Client: What is the target, and where does the binder sit on it?

Consultant: It is the anti-sigma F factor antagonist from a Clostridiales bacterium. The site is a helical surface with an adjoining loop, where nonpolar side chains and glycines lie among positively charged residues. All structures and binding effects here are computed predictions, not laboratory measurements.

Client: The target sequence is: MGIYRVEEAVDLLTDNKRKGDILIVGLSGELDHHHSAEVRDALDRLLDDPSIRHMILNLRHLHFMDSSGIGVFMGRYKTIHKRGGQFSIANINSQLARILEMSGLYRILKVYDTVEQAIDGIRGESE

The starting binder, a nanobody numbered sequentially along its chain, is: QVQLVESGGGLVQAGGSLRLSCAASGSIDDILWMGWYRQAPGKQRELVAAIYFNGRLEYGDFVKGRFTISRGNAKNTVYLQMNSLSVEDTAVYYCAALILFGDKYVEPYWGQGTQVTVSS

The two are predicted to dock like this:
């Protein structure tokens, strides 16, 4: 195959769910320099509510990301961290796991197999 | 431009100690982590130590308690105290950092490296 294909669209936010002070947001498609500003703006609009203390990103359908995508994650991490909350990601594939490993971000980001485990992680630490 | 500058390398006898320093300069928003990698000839670059913005520390397995990373009083400075050095620690030591710009993207930075040579 000699032609690189670019994903036509990113479903920026899927399955938005509020569980008390926890915001759960699904991301799908590709999170790269073409799409990162759109995703960043959408997440910031959701986080405009100061009662949201924790955030979980469900990445089950996210196929690819680059340094701009990492920037989106880390920017929202800082927002949640300032609120004293936990920023978590769930359902990453092996490609995304390698990106996090190579960037050293596994030591900063809480990564769970499932959204339910991420919720349990937040509630267990809050007691 | 961000620049990382290492110092403190040199020649030391086995069993001795060295202290490396690294200062980051330039327009720096947030350092997500800063630390040290090393590379001996013919080998891959490997993590020595890192300190993360949340205070967590990480060391390579070969360190075995001999090295300590710490922040300096000066802004954006880290130190690596290396004790009980052996010939196997001979390498070029690189300062490295991952920096977040404007809450938009990350960029890795590397210093030019400082040679550490341990003689038996």

How does p.Asp103Leu, in its CDR3, fare?

Consultant: It comes out behind the starting design in the prediction. Binder Asp103 rests against target Gly75 and Lys78, forms a salt bridge with that lysine, and hydrogen-bonds through its backbone to target Arg76. Leucine is similarly branched but uncharged, and the variant cannot be placed reliably, perhaps because the charge pairing is gone. The start remains the incumbent, the best design so far, on which each trial builds.

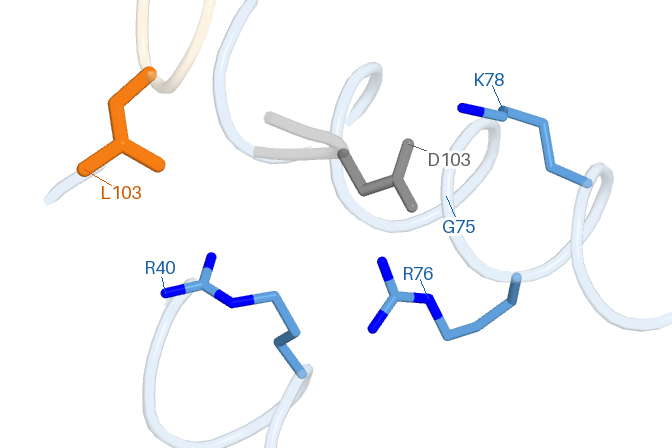
The p.Asp103Leu variant is laid onto the earlier pose, with the old side chain gray, the new one orange, and target Arg40, Gly75, Arg76 and Lys78 blue. These views use one predicted model apiece and draw its polar contacts as dashes; a bond that most other predictions lack is treated as absent in the text.

Client: What about p.Tyr52Arg in CDR2?

Consultant: Predicted binding is weaker, so tyrosine stays. Binder Tyr52 lies against target Arg107 and Ile108, whereas arginine yields no dependable arrangement. It probably gives up a useful flat surface while bringing positive charge near another arginine.

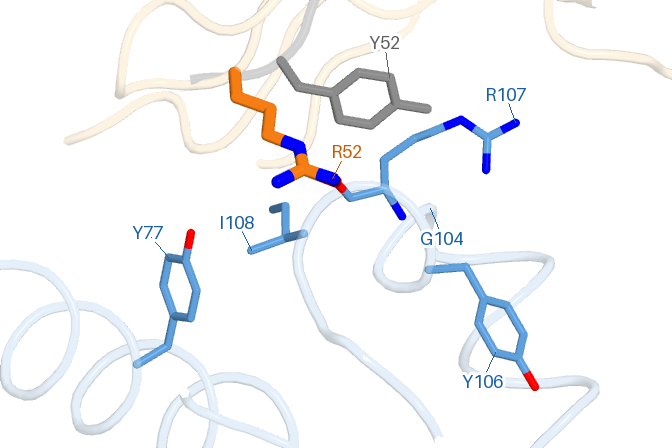
Substitution p.Tyr52Arg is shown with target Tyr77, Arg107 and Ile108.

Client: And reversing a CDR3 charge with p.Lys104Asp?

Consultant: Predicted affinity is lower, and lysine is kept. Binder Lys104 leans on target Arg40 despite their like charges, so aspartate might seem a natural partner. Yet the variant's placement is uncertain. Its short side chain may be unable to reproduce lysine's packing.

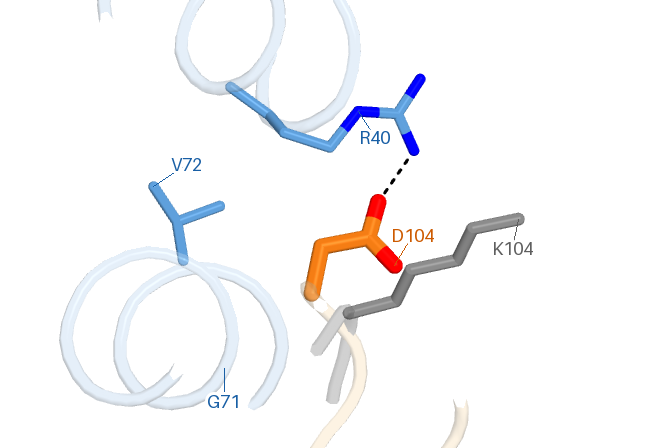
Substitution p.Lys104Asp appears beside target Arg40, Gly71 and Val72.

Client: What comes of p.Asp103Phe, in the same loop?

Consultant: Predicted binding is weaker than the incumbent's, so aspartate stays. Binder Asp103 pairs its charge with target Lys78 and fits against Gly75, while phenylalanine leaves the binder's position in doubt. The ring cannot form that salt bridge, and it may also be too bulky so close to the helix.

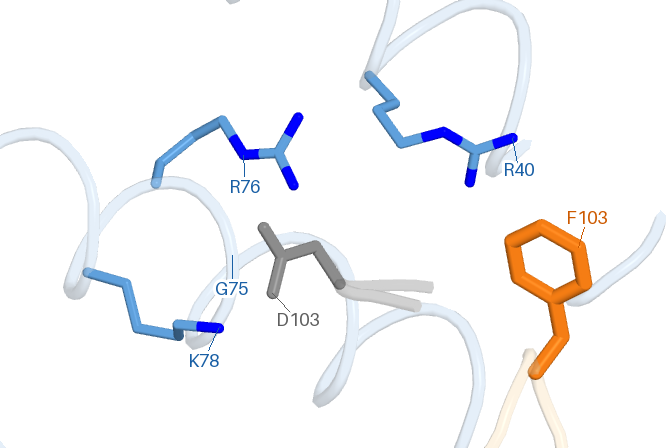
The p.Asp103Phe variant is laid onto the earlier pose, with target Arg40, Gly75, Arg76 and Lys78 drawn.

Client: What does p.Asn54Ser do in CDR2?

Consultant: It comes out about level in the prediction and is not adopted. Binder Asn54 only grazes target Tyr77, Arg107 and Ile108, and serine brushes Tyr77 and His81. Binder Phe53 also shifts from target Tyr77 to His81, and the charge of binder Lys104 is no longer close to target Arg40, with no evident net benefit.

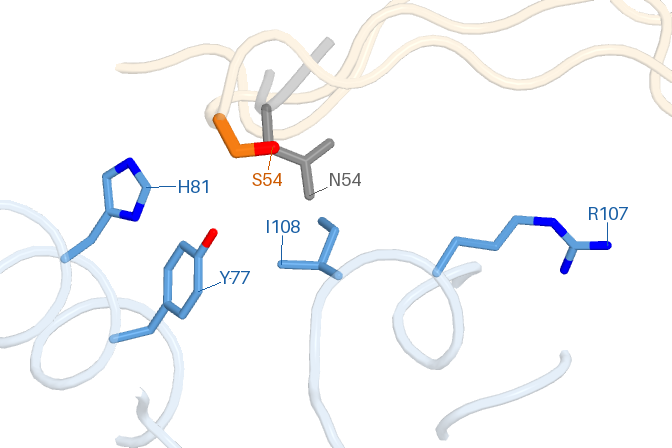
Target Tyr77, His81, Arg107 and Ile108 are drawn around p.Asn54Ser.

Client: How about p.Trp33Ser in CDR1?

Consultant: That falls behind in the prediction, so tryptophan remains. Binder Trp33 hydrogen-bonds to the backbone of target Ser103, and with serine no convincing complex emerges. Serine can also donate a hydrogen bond, but likely lacks the reach and bulk of the indole ring.

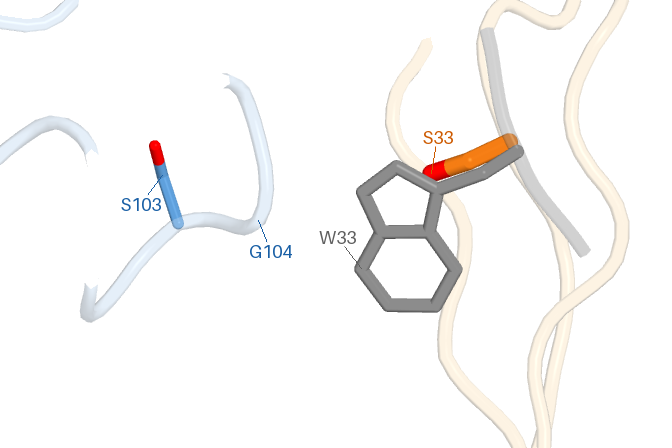
Substitution p.Trp33Ser is shown with target Ser103 and Gly104.

Client: And its neighbour, with p.Leu32Gly?

Consultant: Binding is predicted to be weaker, and the incumbent stands. Binder Leu32 nestles against target Met74, a pairing of nonpolar side chains. With glycine the binder's position is unresolved. Losing that contact, loosening the loop, or both could be responsible.

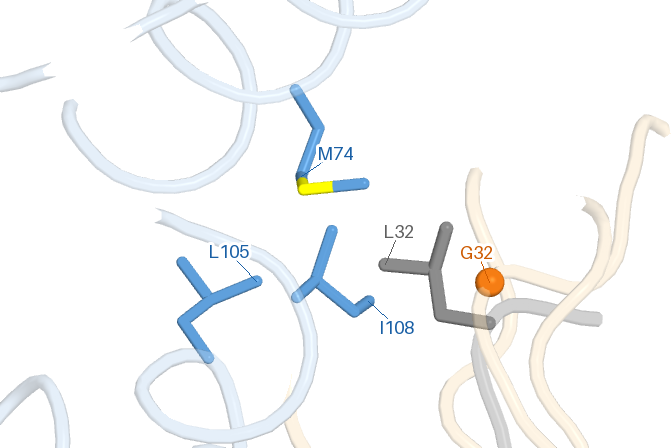
Target Met74, Leu105 and Ile108 accompany p.Leu32Gly.

Client: What happens with p.Arg56Asn in CDR2?

Consultant: It comes out ahead in the prediction and becomes the incumbent. Binder Arg56 hardly meets target Arg107, while asparagine hydrogen-bonds to that residue's backbone. A short, neutral amide plausibly suits this spot because it offers a polar bond without adding positive charge beside an arginine.

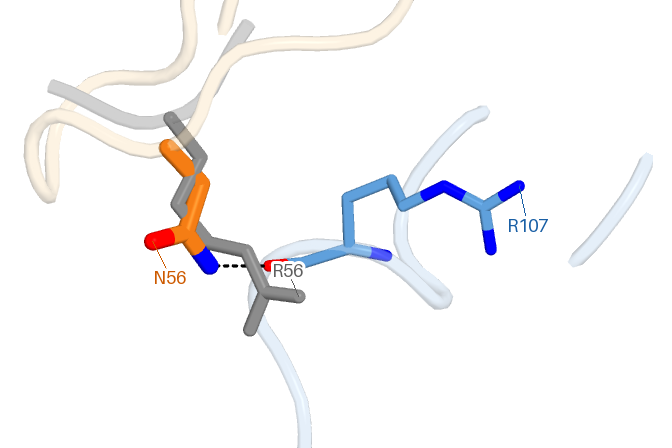
Substitution p.Arg56Asn is drawn with target Arg107.

Client: With Asn56 in place, what of p.Phe53Ile in the same loop?

Consultant: Predicted affinity is higher, and this substitution is carried forward too. Binder Phe53 sits against target Tyr77, whereas isoleucine meets target Ile108. The smaller, branched side chain may fit better against the target loop that neighbouring CDR2 residues already hold.

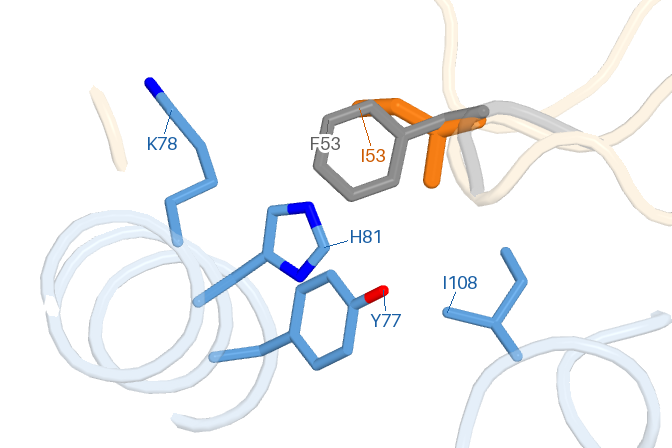
Substitution p.Phe53Ile is shown among target Tyr77, Lys78, His81 and Ile108.

Client: How does p.Lys104Arg in CDR3 compare?

Consultant: Predicted binding is essentially unchanged, so lysine stays. Arginine keeps the packing against target Arg40, though the close approach of like charges is no longer seen. These long, positive side chains appear interchangeable here.

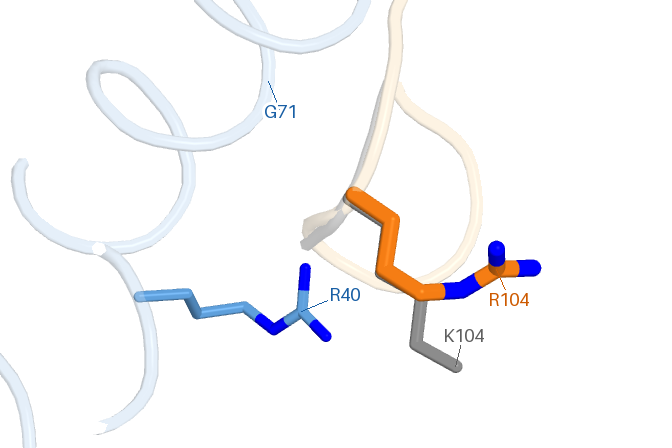
Substitution p.Lys104Arg appears with target Arg40 and Gly71.

Client: And p.Glu58Ser in CDR2?

Consultant: Predicted binding is stronger, and Ser58 joins Ile53 and Asn56 in the incumbent. Binder Glu58 lies along target Arg107 and forms a salt bridge with it. Serine makes a hydrogen bond to it instead, and binder Leu100 gains contact with target Lys78. The smaller residue may let the binder settle more snugly, outweighing the lost charge pair.

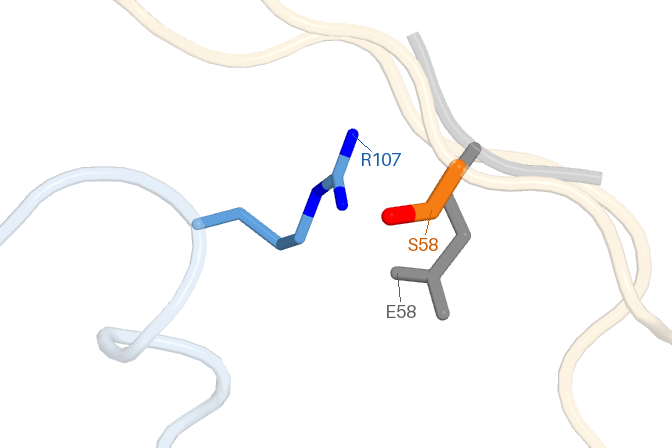
Target Arg107 is shown beside p.Glu58Ser.

Client: What does p.Lys104Arg do on this new background?

Consultant: It is again about even with the incumbent in the prediction, and is not retained. As before, arginine rests on target Arg40 without lysine's close charge encounter. The change in CDR2 does not seem to alter what this CDR3 position accepts.

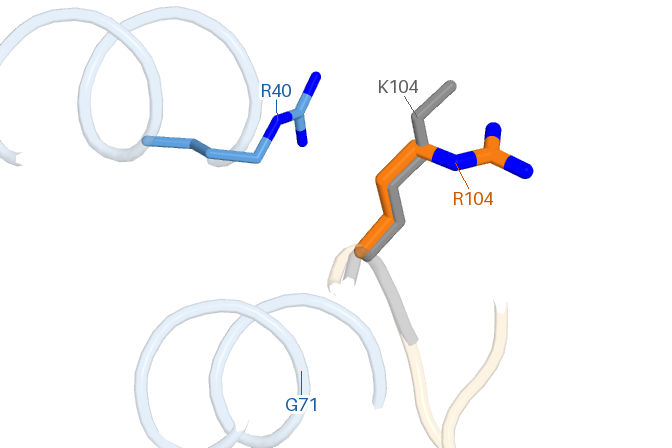
Target Arg40 and Gly71 are drawn with p.Lys104Arg.

Client: What about p.Leu32Thr in CDR1?

Consultant: Predicted affinity is far lower, so leucine stays. Binder Leu32 contacts target Met74, but the threonine variant has no trustworthy placement. Threonine is shorter, partly polar and branched near the backbone. Together with the glycine trial, this suggests a need for leucine's nonpolar reach.

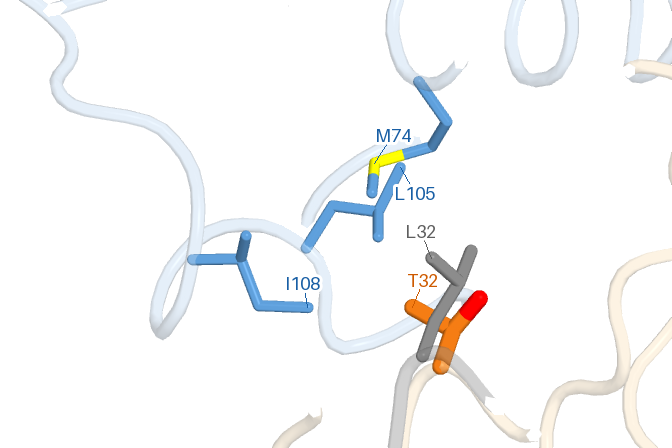
Substitution p.Leu32Thr is shown with target Met74, Leu105 and Ile108.

Client: How does p.Lys104Tyr in CDR3 fare?

Consultant: It comes out behind in the prediction and is dropped. Tyrosine still lies against target Arg40, but binder Asp103 loses its packing with target Gly75 and Lys78. The incumbent's hydrogen bond between the backbones of binder Val106 and target Ser67 also disappears. The rigid ring may keep its own contact at the cost of displacing the surrounding loop.

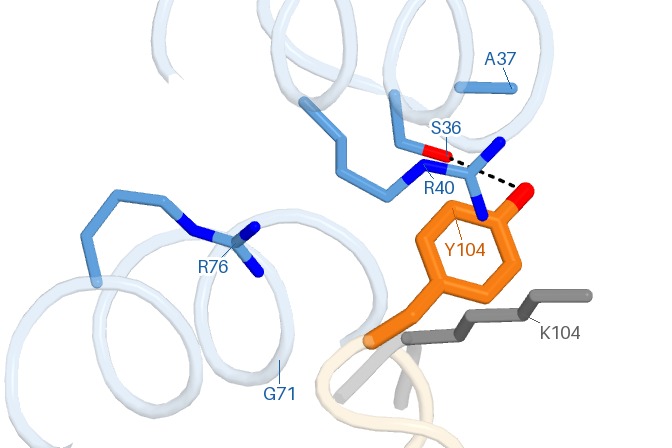
Substitution p.Lys104Tyr appears among target Ser36, Ala37, Arg40, Gly71 and Arg76.

Client: And p.Asp103Trp, next to it?

Consultant: Predicted binding is much weaker, and aspartate is kept. Where binder Asp103 engages target Gly75, Arg76 and Lys78, tryptophan finds no consistent partner, and the backbone bond from binder Val106 to target Ser67 is lost. As with leucine and phenylalanine, lost charge and added bulk are both plausible causes.

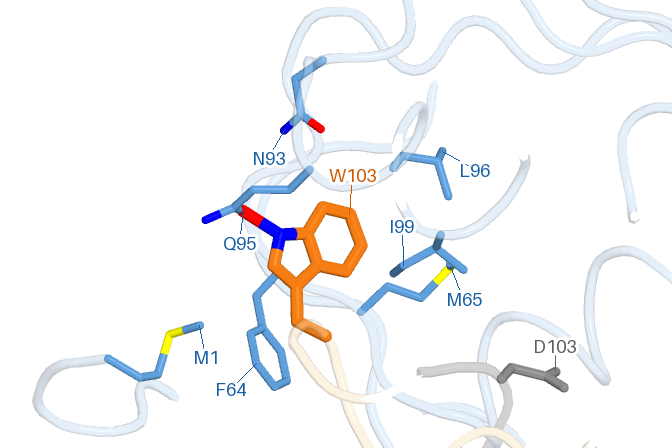
For p.Asp103Trp, the old binder is laid onto the new pose, with target Phe64, Met65, Leu96 and Ile99 drawn.

Client: Which design is best overall?

Consultant: The one carrying p.Phe53Ile/p.Arg56Asn/p.Glu58Ser, all in CDR2. It comes out far ahead of the start in the prediction, with a confidently modelled interface.

Its sequence is: QVQLVESGGGLVQAGGSLRLSCAASGSIDDILWMGWYRQAPGKQRELVAAIYINGNLSYGDFVKGRFTISRGNAKNTVYLQMNSLSVEDTAVYYCAALILFGDKYVEPYWGQGTQVTVSS

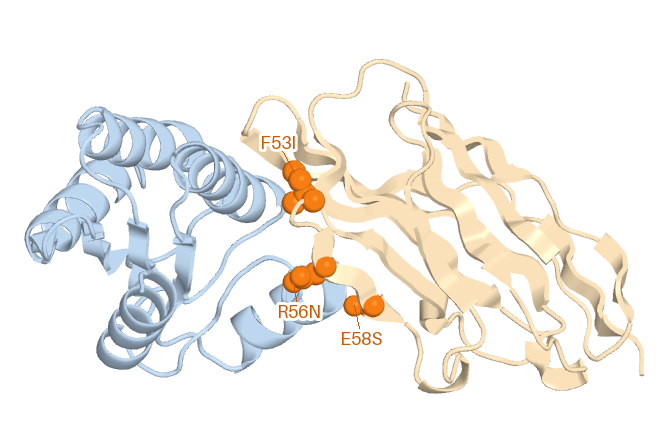
The whole final complex shows the target in pale blue and the binder in pale orange, with the side chains of p.Phe53Ile/p.Arg56Asn/p.Glu58Ser as orange spheres.

Client: So what does this target want from a binder?

Consultant: The predictions favor compact, neutral hydrogen-bonding groups around target Arg107. Binder Asn54 and Asn56 bond to its backbone, while Ser58 and the backbone of Leu57 also engage it. Nearby, the predictions favor the binder's aromatic Tyr52 and aliphatic Ile53 against target Ile108.

In CDR1, they favor nonpolar Leu32 on target Met74 and bulky Trp33 reaching the backbone of target Ser103. In CDR3, they favor small, acidic Asp103 beside target Lys78, and a long, flexible lysine or arginine at 104. Binder Asp30 also pairs with target Lys78, and binder Leu98, Leu100 and Val106 supply nonpolar contact, though no trial tests these positions.

On the binder, the predictions argue against shrinking 32 or 33, placing arginine at 52, making 103 hydrophobic, or putting aspartate or tyrosine at 104.